# Variants of a minibinder against the thioesterase THEM4

An arginine stands out from the exposed sheet of the acyl-coenzyme A thioesterase THEM4, offering a charged tip to acidic side chains and a long stem to nonpolar ones. A 92-residue minibinder covered this site and was varied a few swaps at a time, each candidate being compared with the best design so far, called the reference. None of these binders was made or tested, and both their structures and their binding effects are predictions.

Target sequence: MAVDDRRVDIPGLEGHHCFACGTANPIGLKLKFYHMNDSVCADITLGKNHEGWQNMAHGGIISTLLDEVMAWTIMYFKRIFFVTRKMEIKYVRPVLIGVPLTVRGRMTKERKPPYIGAVADLLDNENHILARATGEFVEISKDKLDLVPDGLKQDMIDLYNKF

Starting binder: MKAKRLTATLEAGGEEFEVEIILQDNSDVPPEFGAPPRLLFVEAVAIESRDLAIIWFDLDTGEVDSLELNFDDPDLKAEIREKAKAALEAAA

That arginine, R132, formed a salt bridge with the binder's E43 and touched its F41 and L67. To one side, binder loops gathered around the target's R93 and P94. To the other, the binder's fourth and fifth strands covered the target's V119 and T134.

## Candidate 1

Together, R50D, W56F and L69D were predicted to boost binding greatly. On strand 4, D50 settled against the target's K109 with a backbone hydrogen bond, plausibly because it no longer brought a positive charge near that lysine. F56 kept the tryptophan's contact with target K90 and traded V92 for R132. On strand 5, D69 lost the leucine's hold on target T108, R111, G117 and T134, so the gain may have come despite that swap. All three were carried forward.

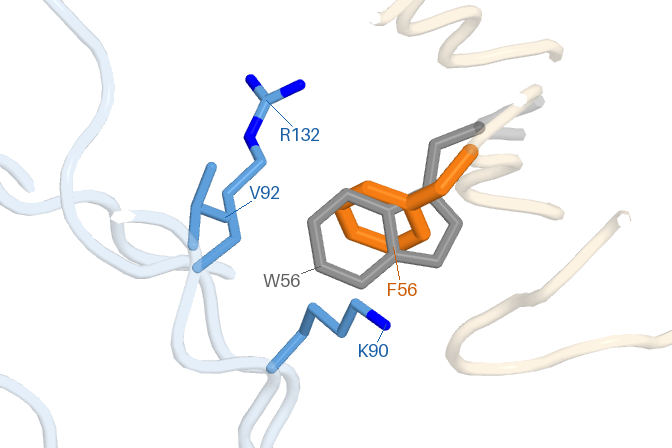
W56F beside target K90, V92 and R132, with the old side chain gray, the new one orange and the target's residues blue. Dashes in these pictures mark polar contacts in a single prediction; the discussion ignores those that don't recur across predictions.

## Candidate 2

With F41V, L67P and E68D, the modelled interaction got much weaker. V41 retained only the target's I129, P67 lost its I89, K90 and A133, and D68 gave up a backbone hydrogen bond to E88 and a salt bridge to R111. Proline lacks a backbone amide hydrogen and may have distorted strand 5.

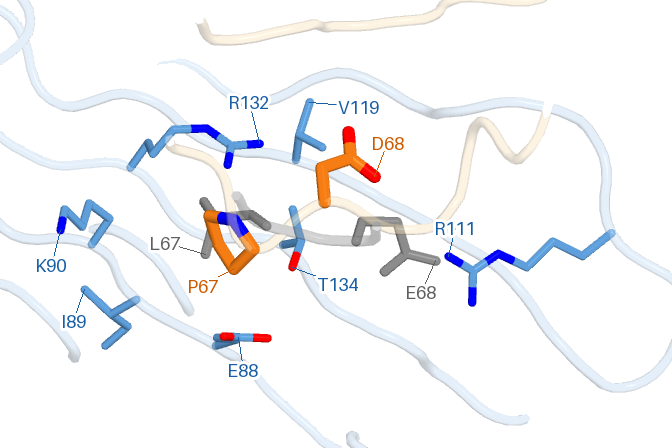
L67P and E68D near target E88, K90, R111 and R132.

## Candidate 3

T9P, Q24Y and E68N made the design far less likely to bind, by the model. In the reference, Q24 hydrogen-bonded to the backbone of target I129, E68 paired with R111, and T9 had no steady partner. The candidate could not be placed reliably, leaving a disturbed first strand or a poorly fitting tyrosine as conjectures.

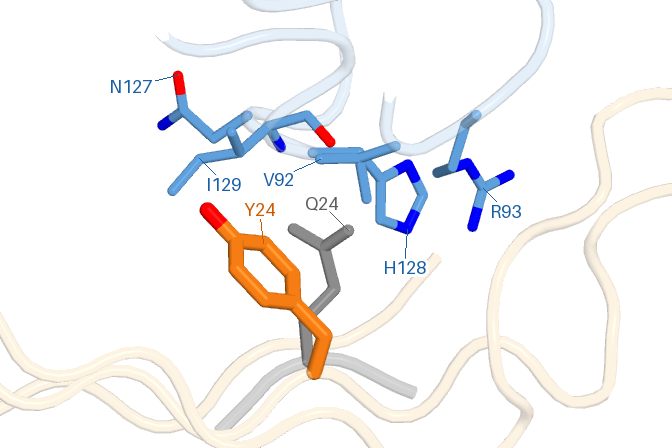
Q24Y, laid onto the earlier pose, near target R93, H128 and I129.

## Candidate 4

The pair E43N and D65T was predicted to diminish binding sharply, and no dependable pose emerged. E43 had bridged the target's R106 and R132, and D65 its K90. Removing both acids probably cost much of the attraction to this basic surface.

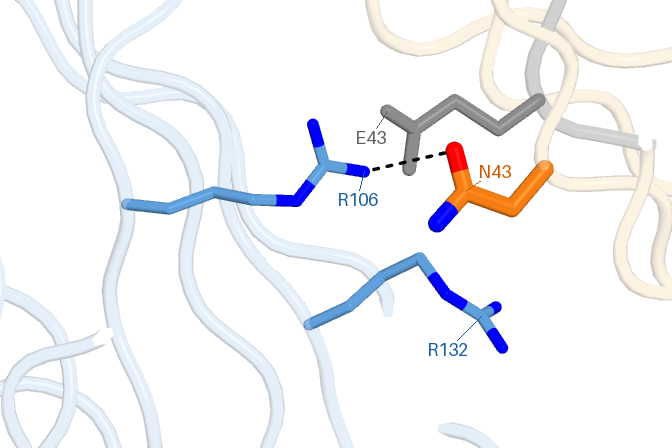
E43N with target R106 and R132.

## Candidate 5

A candidate carrying Q24N and N26E was predicted to bind far more weakly, and its placement was uncertain. The shorter N24 may have fallen short of the target's I129 backbone. Glutamate might seem a natural partner for target R93, to which N26 had hydrogen-bonded, but it did not rescue the combination.

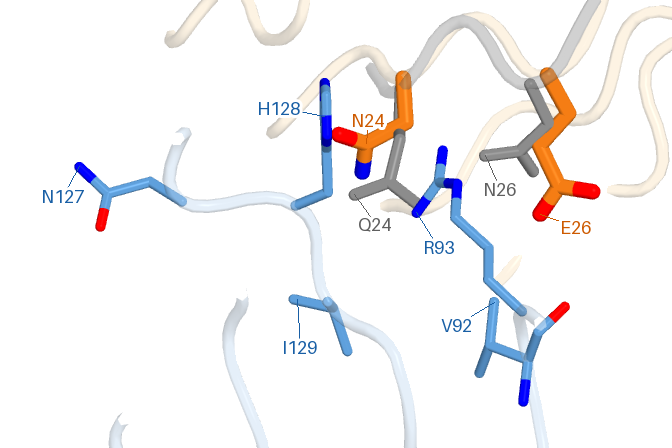
Q24N and N26E near target R93, H128 and I129.

## Candidate 6

The modelled interaction got weaker with A35L, F41Y and L67F. Each larger side chain found something new on the target: L35 met V92, Y41 hydrogen-bonded to R132, and F67 reached T134. However, the binder's I22 and Q24 no longer rested against I129, suggesting that the added bulk shifted the fit.

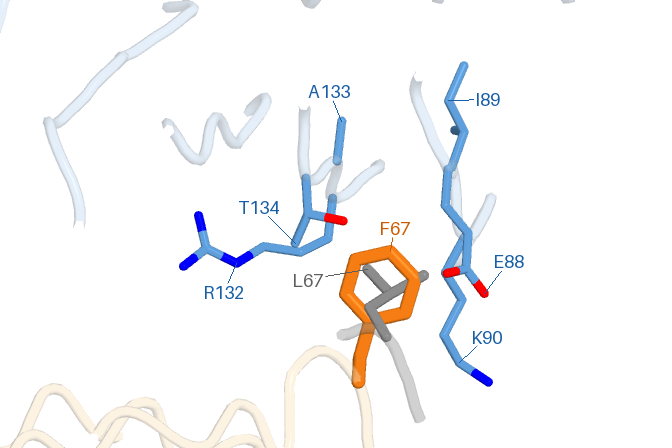
L67F among target E88, K90, R132 and T134.

## Candidate 7

A35V, E68S and D69L gave a design predicted to bind more tightly. V35, in a loop, leaned on the target's R93, and the restored L69 covered T134, while S68 surrendered the glutamate's bonds to E88 and R111. The new nonpolar contacts may have outweighed that loss. This candidate became the reference.

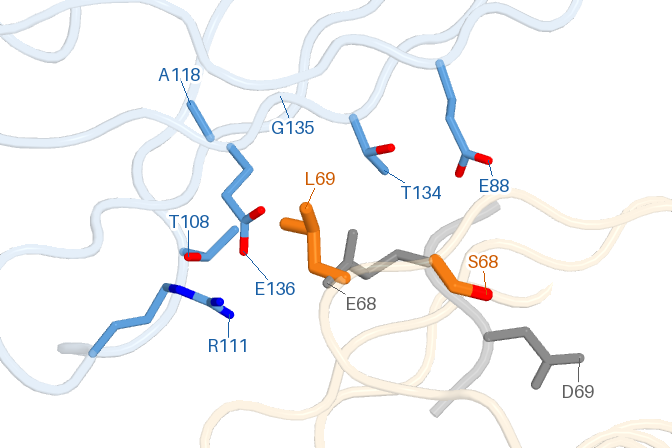
E68S and D69L near target E88, R111 and T134.

## Candidate 8

I47P, L52E and L69G were predicted to diminish binding. P47 lost a backbone hydrogen bond to the target's K109, and G69 had no side chain to lay on T134. E52 exchanged contact with target V119 for a salt bridge to R111, apparently too little compensation.

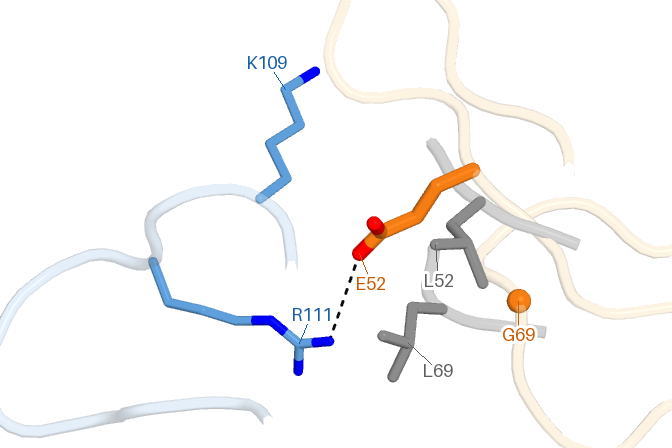
L69G and L52E near target K109 and R111, with the old binder laid onto the new pose.

## Candidate 9

With F41I and R81A, the modelled interaction got stronger. On strand 3, I41 kept the target's I129 but let go of V92 and R132, while helix position 81 had no steady target contact before or after. Elsewhere, binder I54 reached T134 and D50 returned to K109. The smaller side chain may have let the sheet settle differently, though neither swap was tried alone. Both entered the reference.

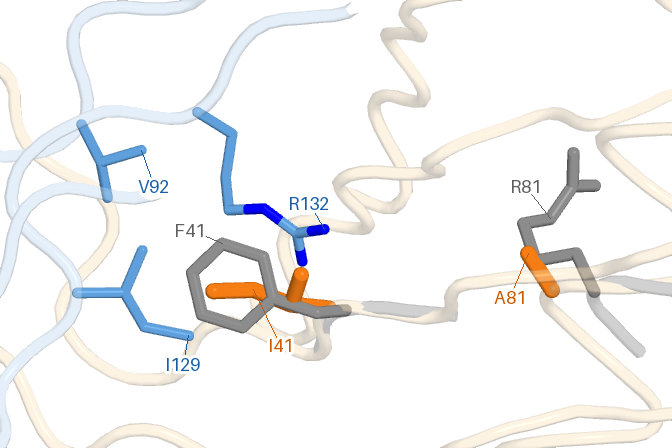
F41I and R81A, shown with target V92, I129 and R132.

## Candidate 10

After D65S, L69K and N70Y, the design was much less likely to bind, by the model. S65 reduced the salt bridge with target K90 to a hydrogen bond, and K69 left T134, although Y70 gained a hydrogen bond to R111. Losing an acid while adding a lysine probably suited this basic site poorly.

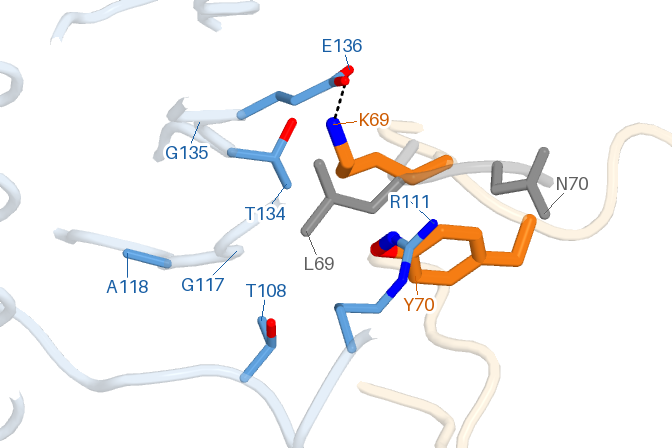
L69K and N70Y near target T108, R111 and T134.

## Candidate 11

Much weaker binding was predicted for N26M, F56W and L69V. M26 still touched the target's R93 but lost the hydrogen bond to it. W56 and V69 kept their predecessors' partners, yet binder V35, L52 and I54 came away from R93, V119 and T134, respectively, hinting at a wider loss of fit.

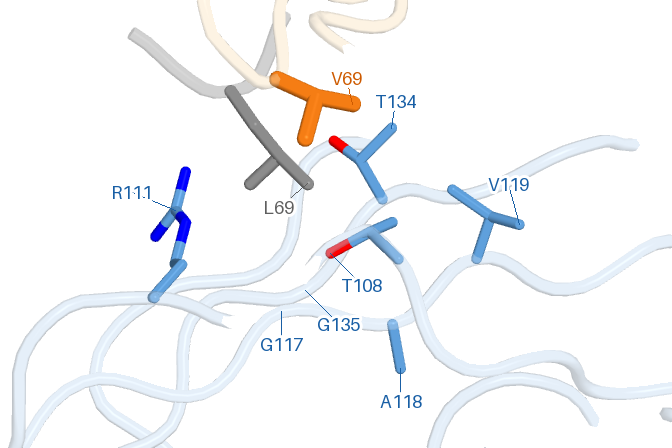
L69V near target T108, V119 and T134.

## Candidate 12

D25Q and D65Y were predicted to diminish binding greatly, with no trustworthy pose. D25 had only grazed the target, whereas D65 had paired with its K90, making that salt bridge the likelier loss to matter.

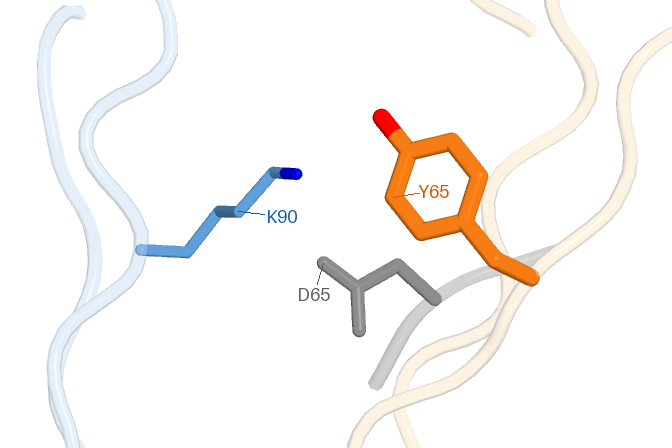
D65Y, laid onto the earlier pose, beside target K90.

## Candidate 13

The modelled interaction became far weaker with E18Y, D50W and S68R. Y18 lost a salt bridge to the target's K109, though W50 stayed against that lysine. R68 brought a positive charge close to target K86. New backbone hydrogen bonds to R111 and T134 apparently could not offset the poorer charge match.

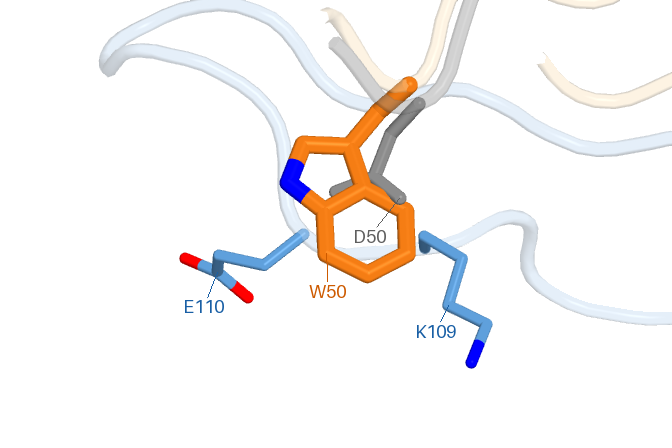
D50W beside target K109 and E110.

## Candidate 14

I22V, V35R and L67I left predicted binding about the same. V22 met the target's I129, R35 moved from R93 to Y91, and I67 traded I89 and K90 for T134. Gains and losses may have balanced, and the reference was kept.

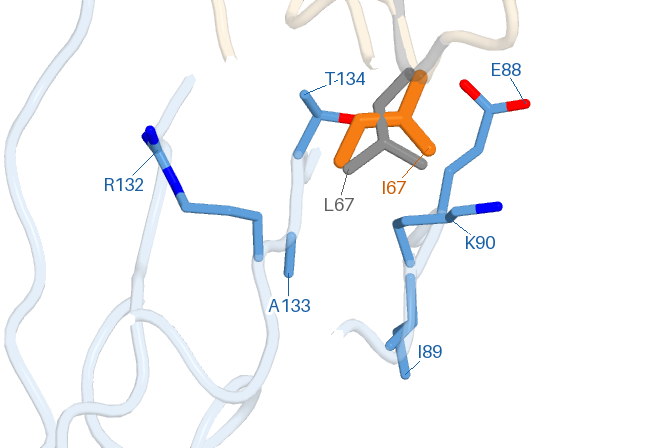
L67I among target E88, R132, A133 and T134.

## Candidate 15

With M1E and L52N, the binder was predicted to bind more weakly. Position 1 had no steady target contact in either form. N52 lost the leucine's contact with target V119, suggesting, as E52 had, that this spot preferred a nonpolar partner.

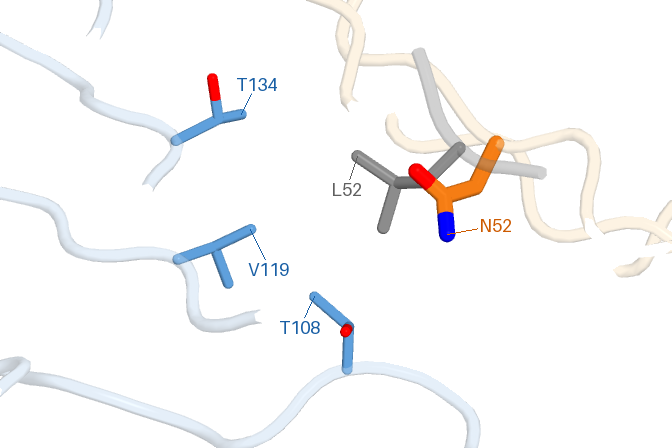
L52N near target T108, V119 and T134.

## Candidate 16

N26H and L39V made binding less likely, by the model. H26 lay against the target's R93 without the asparagine's hydrogen bond, and binder V29 and V35 also lost that arginine. L39 had only brushed target V92 and V39 made no steady contact, so the loop swap seemed the likelier cause.

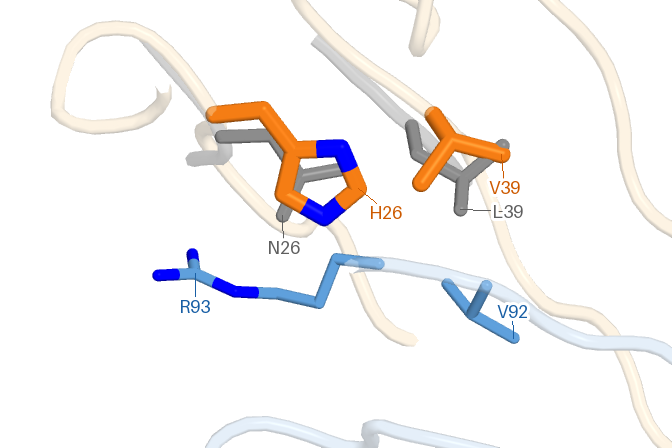
N26H and L39V beside target V92 and R93.

## Candidate 17

V35G and L69D weakened the modelled interaction. G35 exchanged contact with target R93 for a backbone hydrogen bond to V92, and D69 left T134 to bond with T108 and R111. Binder I54 also lost T134, and S68 its backbone bond to E88. The new polar bonds may not have repaid the cost of shedding water and nonpolar contact.

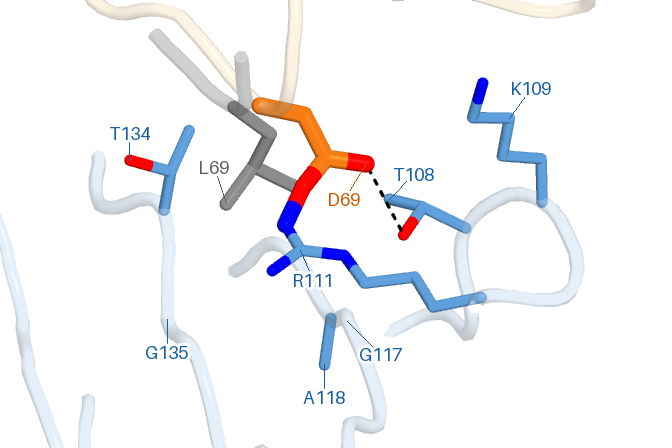
L69D near target T108, R111 and T134.

## Candidate 18

I41R, V45S and F56Q were predicted to diminish binding severely, and the pose was unresolved. I41 had covered the target's I129 and F56 its K90, V92 and R132, while V45 had been peripheral. Polar replacements probably dismantled this nonpolar patch, and R41 may also have been repelled by target R132.

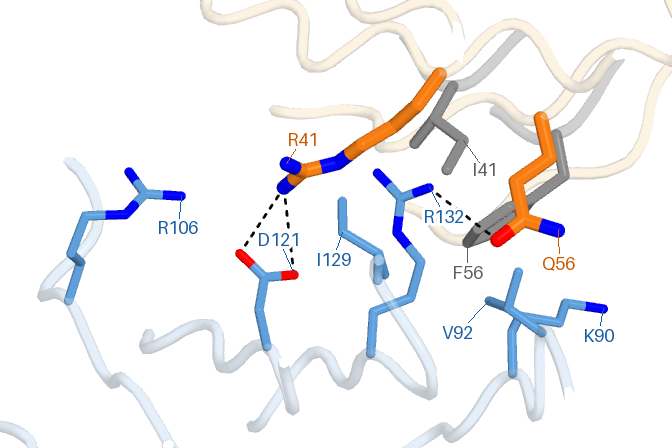
I41R and F56Q near target K90, V92, I129 and R132.

## What this target wants

Candidate 9 was the best overall and was predicted to bind far more tightly than the start, with a confidently modelled interface. It carried A35V, F41I, R50D, W56F, E68S and R81A.

Final binder: MKAKRLTATLEAGGEEFEVEIILQDNSDVPPEFGVPPRLLIVEAVAIESDDLAIIFFDLDTGEVDSLSLNFDDPDLKAEIAEKAKAALEAAA

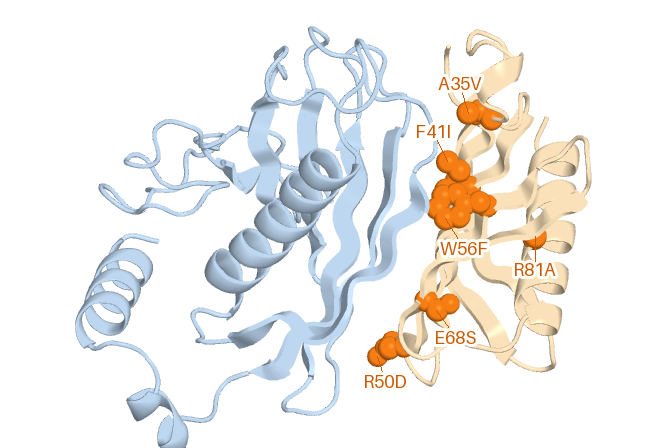
The final complex, with the target pale blue, the binder pale orange and the side chains that differ from the start as orange spheres.

The predictions favored acids facing the target's basic residues: binder E43 at R106 and R132, D65 at K90, and E18 and D50 near K109. Every candidate that replaced D65 fared far worse, although swaps always came in groups, so preferences at single positions remain inferences.

Between those charges, the models favored nonpolar side chains of moderate size: binder I41 on I129, L52 and I54 on V119, F56 and L67 along K90 and R132, and L69 on T134. At the edge, they favored the amides Q24 and N26, hydrogen-bonded to the target's I129 backbone and R93, respectively, with binder D28, V29, F33 and V35 surrounding R93 and P94.

The predictions argued against prolines in the binder's strands, trading its interface acids for a more positive surface, polar residues at positions 52 and 56, and enlarging several side chains at once. Extra hydrogen bonds or salt bridges generally did not make up for lost nonpolar contact.